Residue replacements in a nanobody modelled against a clostridial HPr protein

The target was an HPr family phosphocarrier protein from Clostridium.

Target sequence: MIQNYVKINNKTGIHAIPATMITKVAREFEARISMFKSTDYCNACVSTDILSMNLVHGDELLLVAEGYDELQAIEEMKKLIESDFGI

Starting nanobody, numbered sequentially along its chain: QVQLQESGGGLVQAGGSLRLSCATSTHLSGLIFVAWFRQAPGKEREFVAVLFPLTGRTDYANSVKNRFTISRDNAKNTVYLQMNSLKPEDTAVYYCAALLLEDIYSPNGQFDNWGQGTQVTVSS

Co-folded model of the target and the binder:
Amino acid sequence: MIQNYVKINNKTGIHAIPATMITKVAREFEARISMFKSTDYCNACVSTDILSMNLVHGDELLLVAEGYDELQAIEEMKKLIESDFGI
Amino acid sequence: QVQLQESGGGLVQAGGSLRLSCATSTHLSGLIFVAWFRQAPGKEREFVAVLFPLTGRTDYANSVKNRFTISRDNAKNTVYLQMNSLKPEDTAVYYCAALLLEDIYSPNGQFDNWGQGTQVTVSS
Repeated sequence: MIQNYVKINNKTGIHAIPATMITKVAREFEARISMFKSTDYCNACVSTDILSMNLVHGDELLLVAEGYDELQAIEEMKKLIESDFGI
Repeated sequence: QVQLQESGGGLVQAGGSLRLSCATSTHLSGLIFVAWFRQAPGKEREFVAVLFPLTGRTDYANSVKNRFTISRDNAKNTVYLQMNSLKPEDTAVYYCAALLLEDIYSPNGQFDNWGQGTQVTVSS
């Protein structure tokens, strides 16, 4: 299991398009990936769970990954989540 | 599963301080987080503070920021809540809760690891 911090840099936060992009990348890994804002958390493979967290610009999250590819999963998820999602 | 035991509650004057303890039955590094919640009479249980033992990250409800501090002692498997500048609205039963790795993908997204609670009463 590995954990790392990410910050939402996208000015519009995590709406349906970023949430879908997150789930697509998360599903490429064998590791189980979750995201925490305080005690609220979601499965990164489920876009409706991500949307229910109401993530906005400037929010900081803890990424948690557990599996044989957990290092690669954290690296790619952090890169995506801290991006502007090409929008 | 983990067993949690709160202690340190009591009666205190407004402006005073208390320190709550949450003893855990397992090493803190086996937990995703340990958190404090509180419930006042007639109100829903509300988040107070959280600690992530592996990273040391903490977070707080806005109503307690700069007054409360969550901390830990890994050797004692204990998490603390230092409560300063207490107000009558801080009166509640305080619960500690923990999330285990195996709980992360619970179907309802809830965690079952709660202490029995400790009463904090702040007189005006």

All structures and changes in binding were computational predictions, and none was measured.

1. The first variant combined I32Y in CDR1 with L101I in CDR3. Binder Ile32 had rested against target Met1 and Phe36, and Leu101 against target Met1 and Glu66. The pair was expected to hurt binding severely, so the starting design remained the current lead. No reliable complex emerged, leaving it unclear whether the bulkier tyrosine or the altered branching of isoleucine was responsible.

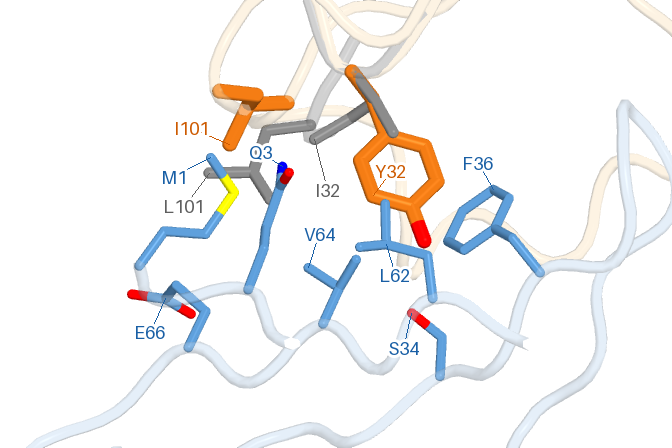
I32Y and L101I overlaid on the earlier pose near target Met1, Phe36 and Glu66, with old side chains gray, new ones orange and target residues blue. The close-ups each come from a single predicted structure, whose polar contacts are dashed; only those that persist from model to model count as bonds in the text.

2. Next came I32V, F52L, D59Y and D103N. Besides the Ile32 contacts, these involved two CDR2 residues: Phe52, lying on target Phe36 and Leu62, and Asp59, hydrogen-bonded to target Ser38. Asp103 only grazed target Tyr41. The variant was expected to be a much weaker binder, and its placement was uncertain. Shrinking two hydrophobic residues while removing a hydrogen-bonding carboxylate may have cost too much.

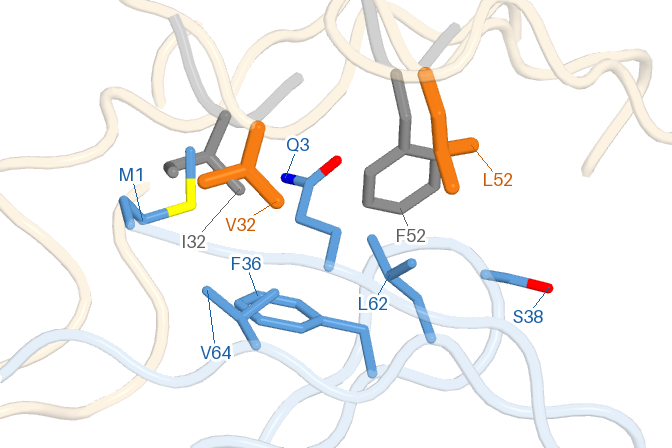
I32V and F52L beside target Met1, Phe36 and Leu62.

3. L54F, L99P, L101P and I104V were tried together. Leu54 had contacted target Gln3, Leu101 retained its original partners, and Leu99 and Ile104 both met target Phe36, with Leu99 also reaching Tyr41. A large loss of binding was predicted, with no dependable pose. Proline restricts the backbone and lacks an amide hydrogen, so two of them could have distorted CDR3.

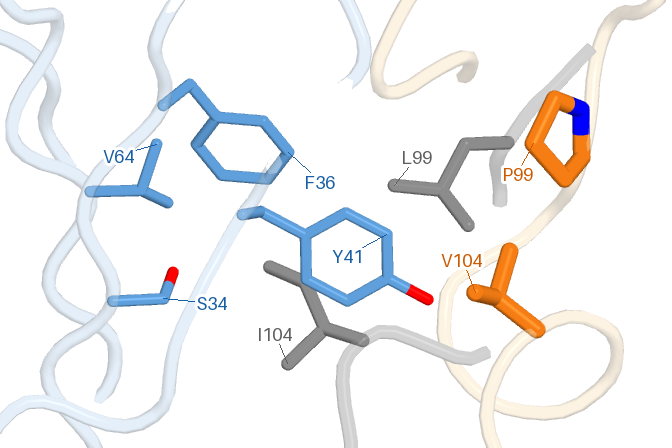
I104V and L99P superimposed on the earlier pose near target Phe36 and Tyr41.

4. This variant carried F33L, Y105S, G109Y and F111R. Binder Phe33 had covered target Phe36 and Thr39, while Tyr105 lay on target Arg32 and hydrogen-bonded to the backbone of Arg32 and Ile33. The Gly109 backbone bonded to target Tyr41, which Phe111 brushed. The set was expected to hurt greatly and could not be positioned with confidence. Losing three aromatic rings plausibly left too little packing surface.

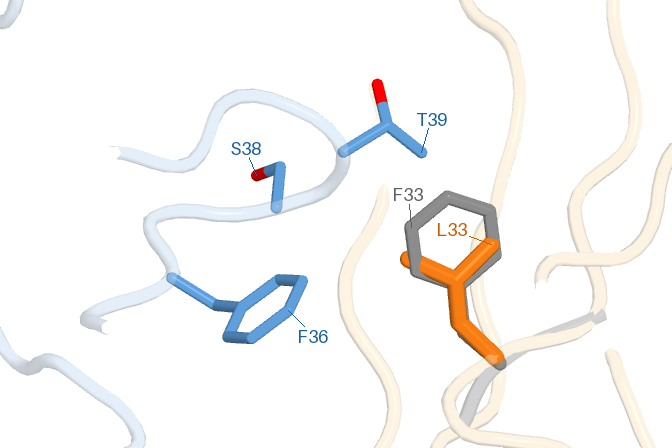
F33L on the earlier pose, with target Phe36, Ser38 and Thr39.

5. I32M, L99M and I104M exchanged three branched residues that touched target Phe36, and R57K replaced an arginine lying on target Tyr5. A far weaker binder was expected, and its orientation was unresolved. Methionine is hydrophobic but flexible, and three together may have made a poorly defined seat for the target's ring.

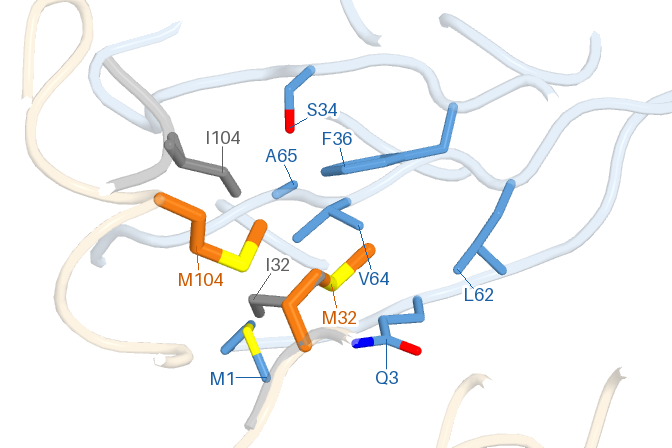
I104M and I32M overlaid on the earlier pose around target Phe36.

6. I32F was paired with Y105F, altering the binder's contact with target Met1 and Phe36 and removing the hydroxyl beside the backbone of target Arg32 and Ile33. The pair was expected to help, and both replacements entered the current lead. Binder Phe32 now lay across target Phe36, Leu62 and Val64. Phe105 gave up the hydrogen bonds but spread over target Arg32, Ile33, Ser34, Val64, Ala65 and Glu66. The backbones of binder Ile104 and Gln110 gained bonds to target Ser34 and Tyr41, respectively, although Phe33 and Phe52 lost some packing. Broader coverage of the target's strands probably explained the gain, which could not be assigned to either replacement alone.

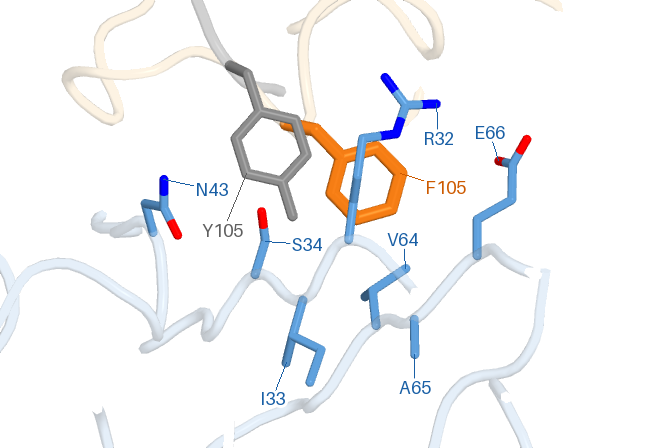
Y105F beside target Arg32, Ile33, Ser34 and Val64 to Glu66.

7. F33Y, R57K, D59Y and D103N followed. In the current lead, Phe33 touched target Thr39, and Arg57 lay on target Tyr5 while forming a salt bridge with Glu60. Asp59 bonded to target Ser38, and the Asp103 backbone to target Tyr41. Predicted binding fell sharply, and no trustworthy complex was obtained. A bulky tyrosine in place of the compact Ser38 partner was one possible cause.

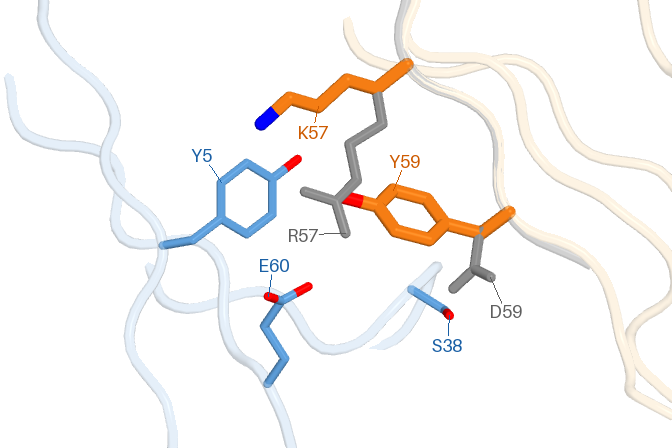
D59Y and R57K on the earlier pose near target Tyr5, Ser38 and Glu60.

8. F32I restored the original residue opposite target Phe36, Leu62 and Val64, while F111M replaced a ring then touching target Thr39. This was expected to be a weaker binder than the current lead. Ile32 returned to target Met1 and Phe36, and the Met111 backbone bonded to target Tyr41. Binder Phe33 and Phe52 recovered their earlier packing, but Phe105 lost target Ser34 and Val64, and Ile104 lost its bond to Ser34. This partial reversal of variant 6 suggested that Phe32 helped seat CDR3, although F111M may also have contributed.

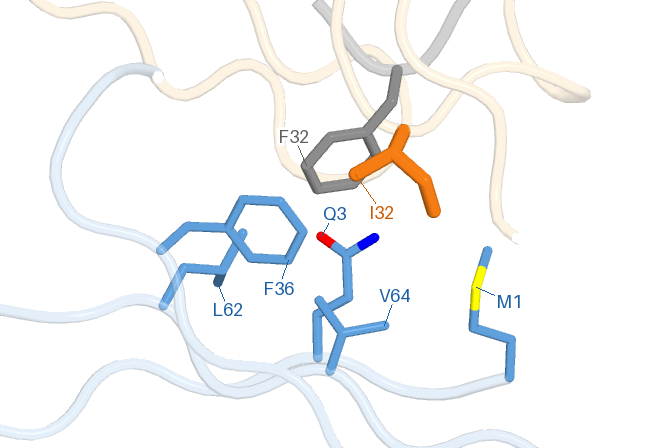
F32I with target Met1, Phe36, Leu62 and Val64.

9. Of G30D, L54E, I104V and G109V, only I104V altered a substantial contact: Ile104 touched target Phe36 and bonded through its backbone to Ser34. Gly30 had no stable partner, while Leu54 and Gly109 skimmed target Met1 and Tyr41, respectively. A stronger binder was expected, and all four were carried forward. Val104 kept both interactions, Glu54 grazed target Gln3, and Asp30 and Val109 made no lasting contact. Binder Phe33, Phe47 and Phe52 gained packing on target Phe36, Ser38 and Leu62, respectively, while Gln110 lost its bond to Tyr41. The interface may have settled more closely, but the new side chains offered no direct explanation.

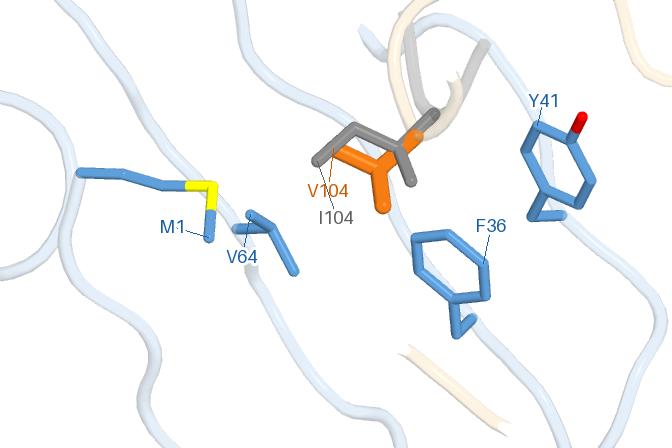
I104V near target Phe36, Tyr41 and Val64.

10. F32E, E54T, D59G and V104I were then combined. Phe32 had covered target Phe36, Leu62 and Val64, and Val104 had met Phe36 and Ser34. Glu54 lightly touched target Gln3, and Asp59 bonded to target Ser38. These were expected to hurt considerably, and the model found no convincing pose. Burying a carboxylate on a hydrophobic patch is costly, and glycine has no side chain to offer Ser38.

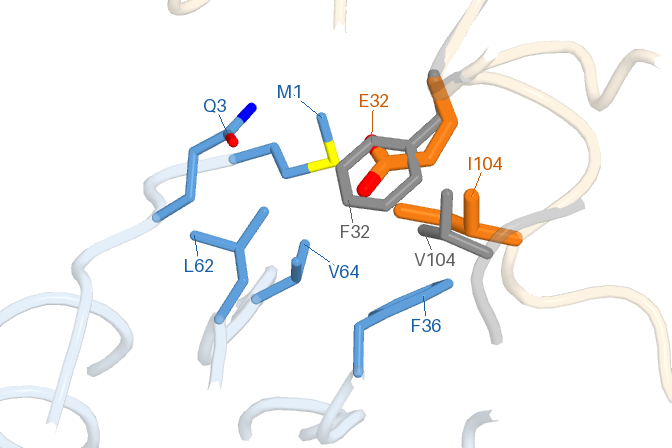
F32E and V104I overlaid on the earlier pose near target Phe36, Leu62 and Val64.

11. F105E, S106Y and N108G all fell in CDR3. Phe105 had spanned target Met1, Arg32 to Ser34 and Val64 to Glu66, while Ser106 and Asn108 each hydrogen-bonded with target Tyr41. The expected result was a much weaker binder, with no credible placement. Glutamate probably could not replace the ring's broad packing and may have been repelled by target Glu66.

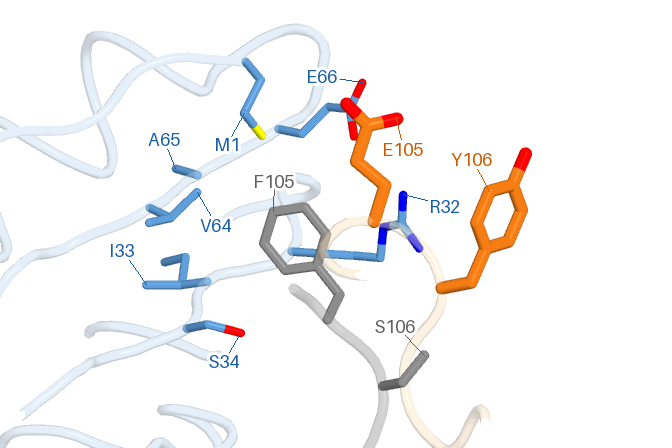
F105E and S106Y on the earlier pose near target Arg32, Val64 and Glu66.

12. F32Q and V104M changed two residues bearing on target Phe36, and F111Q changed one that then lacked a steady partner. Binding was predicted to suffer badly, and the complex was poorly defined. As in variant 10, a polar residue at binder position 32 may have been ill suited to the hydrophobic surface opposite.

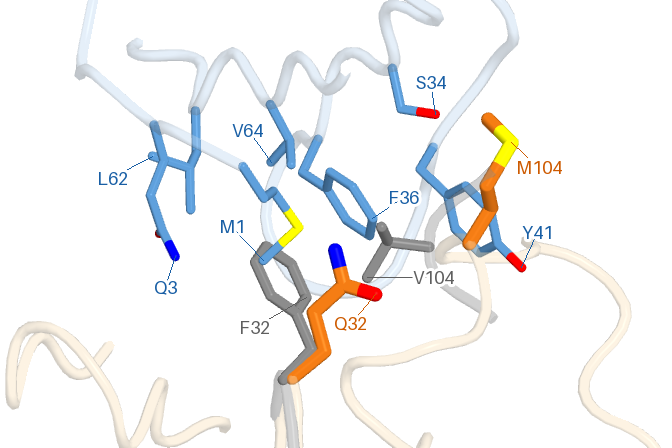
V104M and F32Q superimposed on the earlier pose around target Phe36.

13. D30G, N108R and V109N were introduced together. Asp30 and Val109 had no persistent contacts, whereas Asn108 lay against target Tyr41 and bonded to its backbone. The combination was expected to help and became the current lead. Arg108 formed a salt bridge with target Asp40, touched Cys42, Asp49 and Ser52, and bonded to the Ser52 backbone. Asn109 hydrogen-bonded to target Asp40 and the Tyr41 backbone, while Gly30 stayed unengaged. Target Tyr41 also gained a bond from the binder's Gln110 backbone and packing from Phe111, and its bond with Ser106 shifted to the serine side chain. A long cation beside a hydrogen-bonding amide appeared to suit this acidic region, though their contributions were not separated.

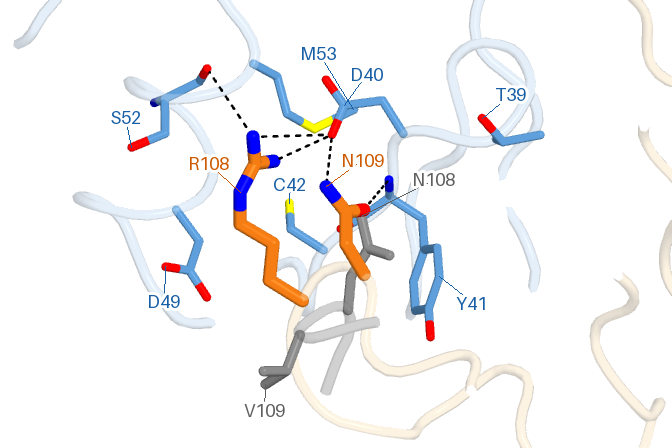
N108R and V109N with target Asp40, Tyr41, Cys42, Asp49 and Ser52.

14. R108Y and N109Y replaced the pair engaging target Asp40 and its neighbours, and R57K altered the partner of target Tyr5 and Glu60. The variant was expected to bind far more weakly. Lys57 preserved both interactions, but neither tyrosine held onto the target, and binder Leu99, Ser106 and Gln110 lost contacts with target Tyr41. Small gains at target Gln3 and Tyr5 apparently could not offset the loss of this polar network.

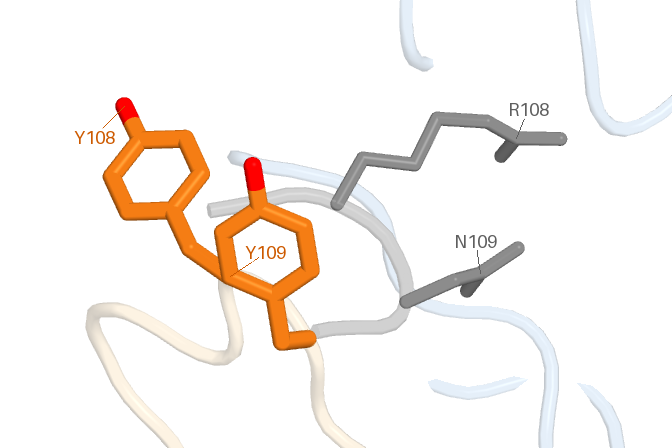
R108Y and N109Y, with the previous binder laid onto the variant's pose.

15. D59Q, F105D and S106F altered, respectively, the bond to target Ser38, the broad strand contact and a bond to target Tyr41. They were expected to hurt heavily, and no binding mode was established. Echoing variant 11, an acid at binder position 105 with a bulky neighbour seemed a poor substitute for phenylalanine and serine.

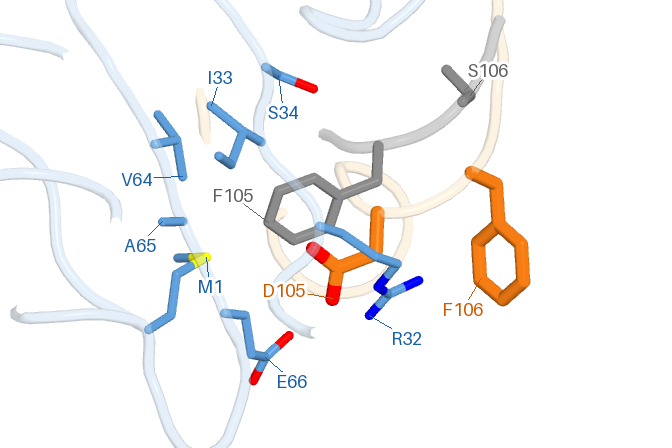
F105D and S106F overlaid on the earlier pose near target Arg32, Val64 and Glu66.

16. E54L, F105Y and R108N each restored a starting residue. Glu54 had by then formed a hydrogen bond to target Gln3, Phe105 covered the strands, and Arg108 paired with target Asp40. A much weaker binder was expected. Tyr105 kept all the ring's packing except on target Met1, which Leu101 picked up, and bonded to the Glu66 backbone. Leu54 and Asn108, however, only skimmed the target, and Ser106 and Phe111 lost their contacts with target Tyr41. The missing polar interactions were therefore a likelier cause than the added hydroxyl.

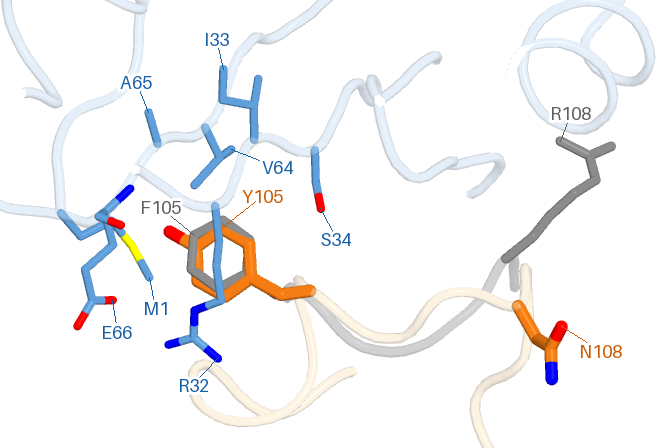
F105Y and R108N, shown with target Arg32 to Ser34 and Val64 to Glu66.

17. F32Y and F33L changed the CDR1 rings over target Phe36, while R108N and N109F changed the CDR3 partners of target Asp40. A steep decline in binding was predicted, without a reliable structure. Disturbing the hydrophobic and polar contacts at once may have left neither able to anchor the binder.

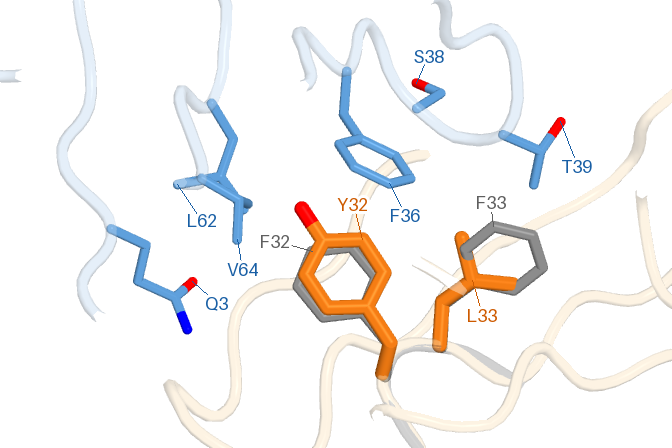
F32Y and F33L on the earlier pose near target Phe36, Thr39 and Leu62.

18. This variant comprised V50I, R57K and P107K. Val50 had rested on target Ser38 and Thr39, Arg57 had engaged target Tyr5 and Glu60, and Pro107 had brushed target Tyr41. The replacements were expected to hurt. All three new residues nevertheless kept the same partners, and Asn109 and Phe111 gained packing on target Asp40 and Thr39, respectively. The contacts did not explain the decline, although losing proline might have loosened CDR3.

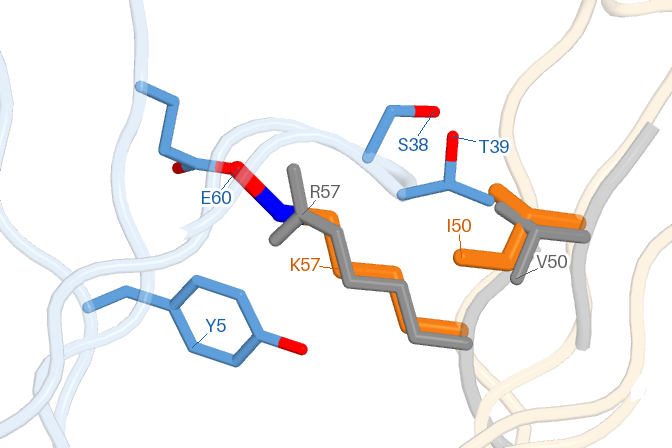
R57K and V50I with target Tyr5, Ser38, Thr39 and Glu60.

19. F32Y, L99S and V104G changed three residues surrounding target Phe36, and T55Q changed one lightly touching target Gln3 and Tyr5. This variant was expected to be a far weaker binder, and its position remained uncertain. Serine and glycine probably removed much of the hydrophobic enclosure around Phe36.

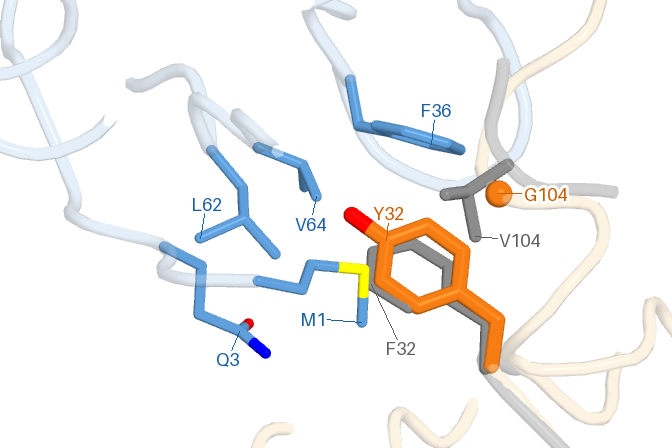
F32Y and V104G overlaid on the earlier pose near target Phe36, Leu62 and Val64.

The best design overall was variant 13, which had a confidently modelled interface and was expected to be a much stronger binder than the starting nanobody. Its net replacements were I32F, L54E, I104V, Y105F, N108R and G109N.

Final sequence: QVQLQESGGGLVQAGGSLRLSCATSTHLSGLFFVAWFRQAPGKEREFVAVLFPETGRTDYANSVKNRFTISRDNAKNTVYLQMNSLKPEDTAVYYCAALLLEDVFSPRNQFDNWGQGTQVTVSS

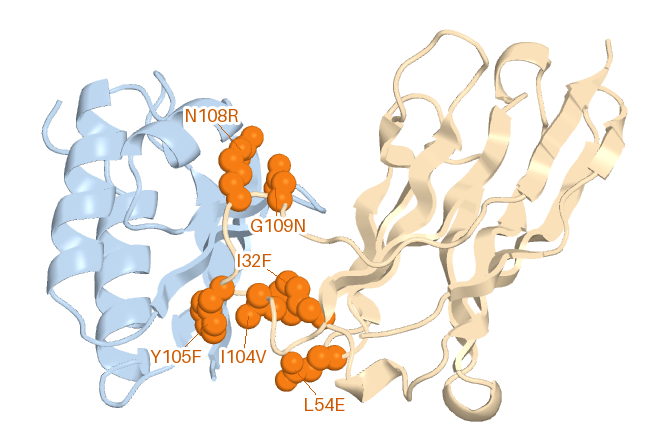
The final complex, with the target pale blue, the binder pale orange and side chains differing from the start as orange spheres.

Since every variant changed several residues, preferences at single positions remained inferences. The predictions favored hydrophobic coverage of target Phe36, Leu62 and Val64, supplied by phenylalanines at binder positions 32, 33 and 52 and by branched aliphatic residues at 99 and 104. They also favored an aromatic ring at binder position 105, spread across target Arg32 to Ser34 and Val64 to Glu66.

Around target Asp40 and Tyr41, the preference was for polar partners: arginine at binder position 108, asparagine at 109 and serine at 106. At the edges, binder Glu54, Arg57 and Asp59 paired with target Gln3, Glu60 and Ser38, respectively, while Phe37, Phe47 and Val50 supported target Thr39.

The predictions disfavored combinations that placed polar residues at binder position 32, acids at 105 or aromatic rings at 106, 108 or 109. The same held for those that removed Asp59 or put proline, methionine or very small residues into the CDR3 contacts with target Phe36.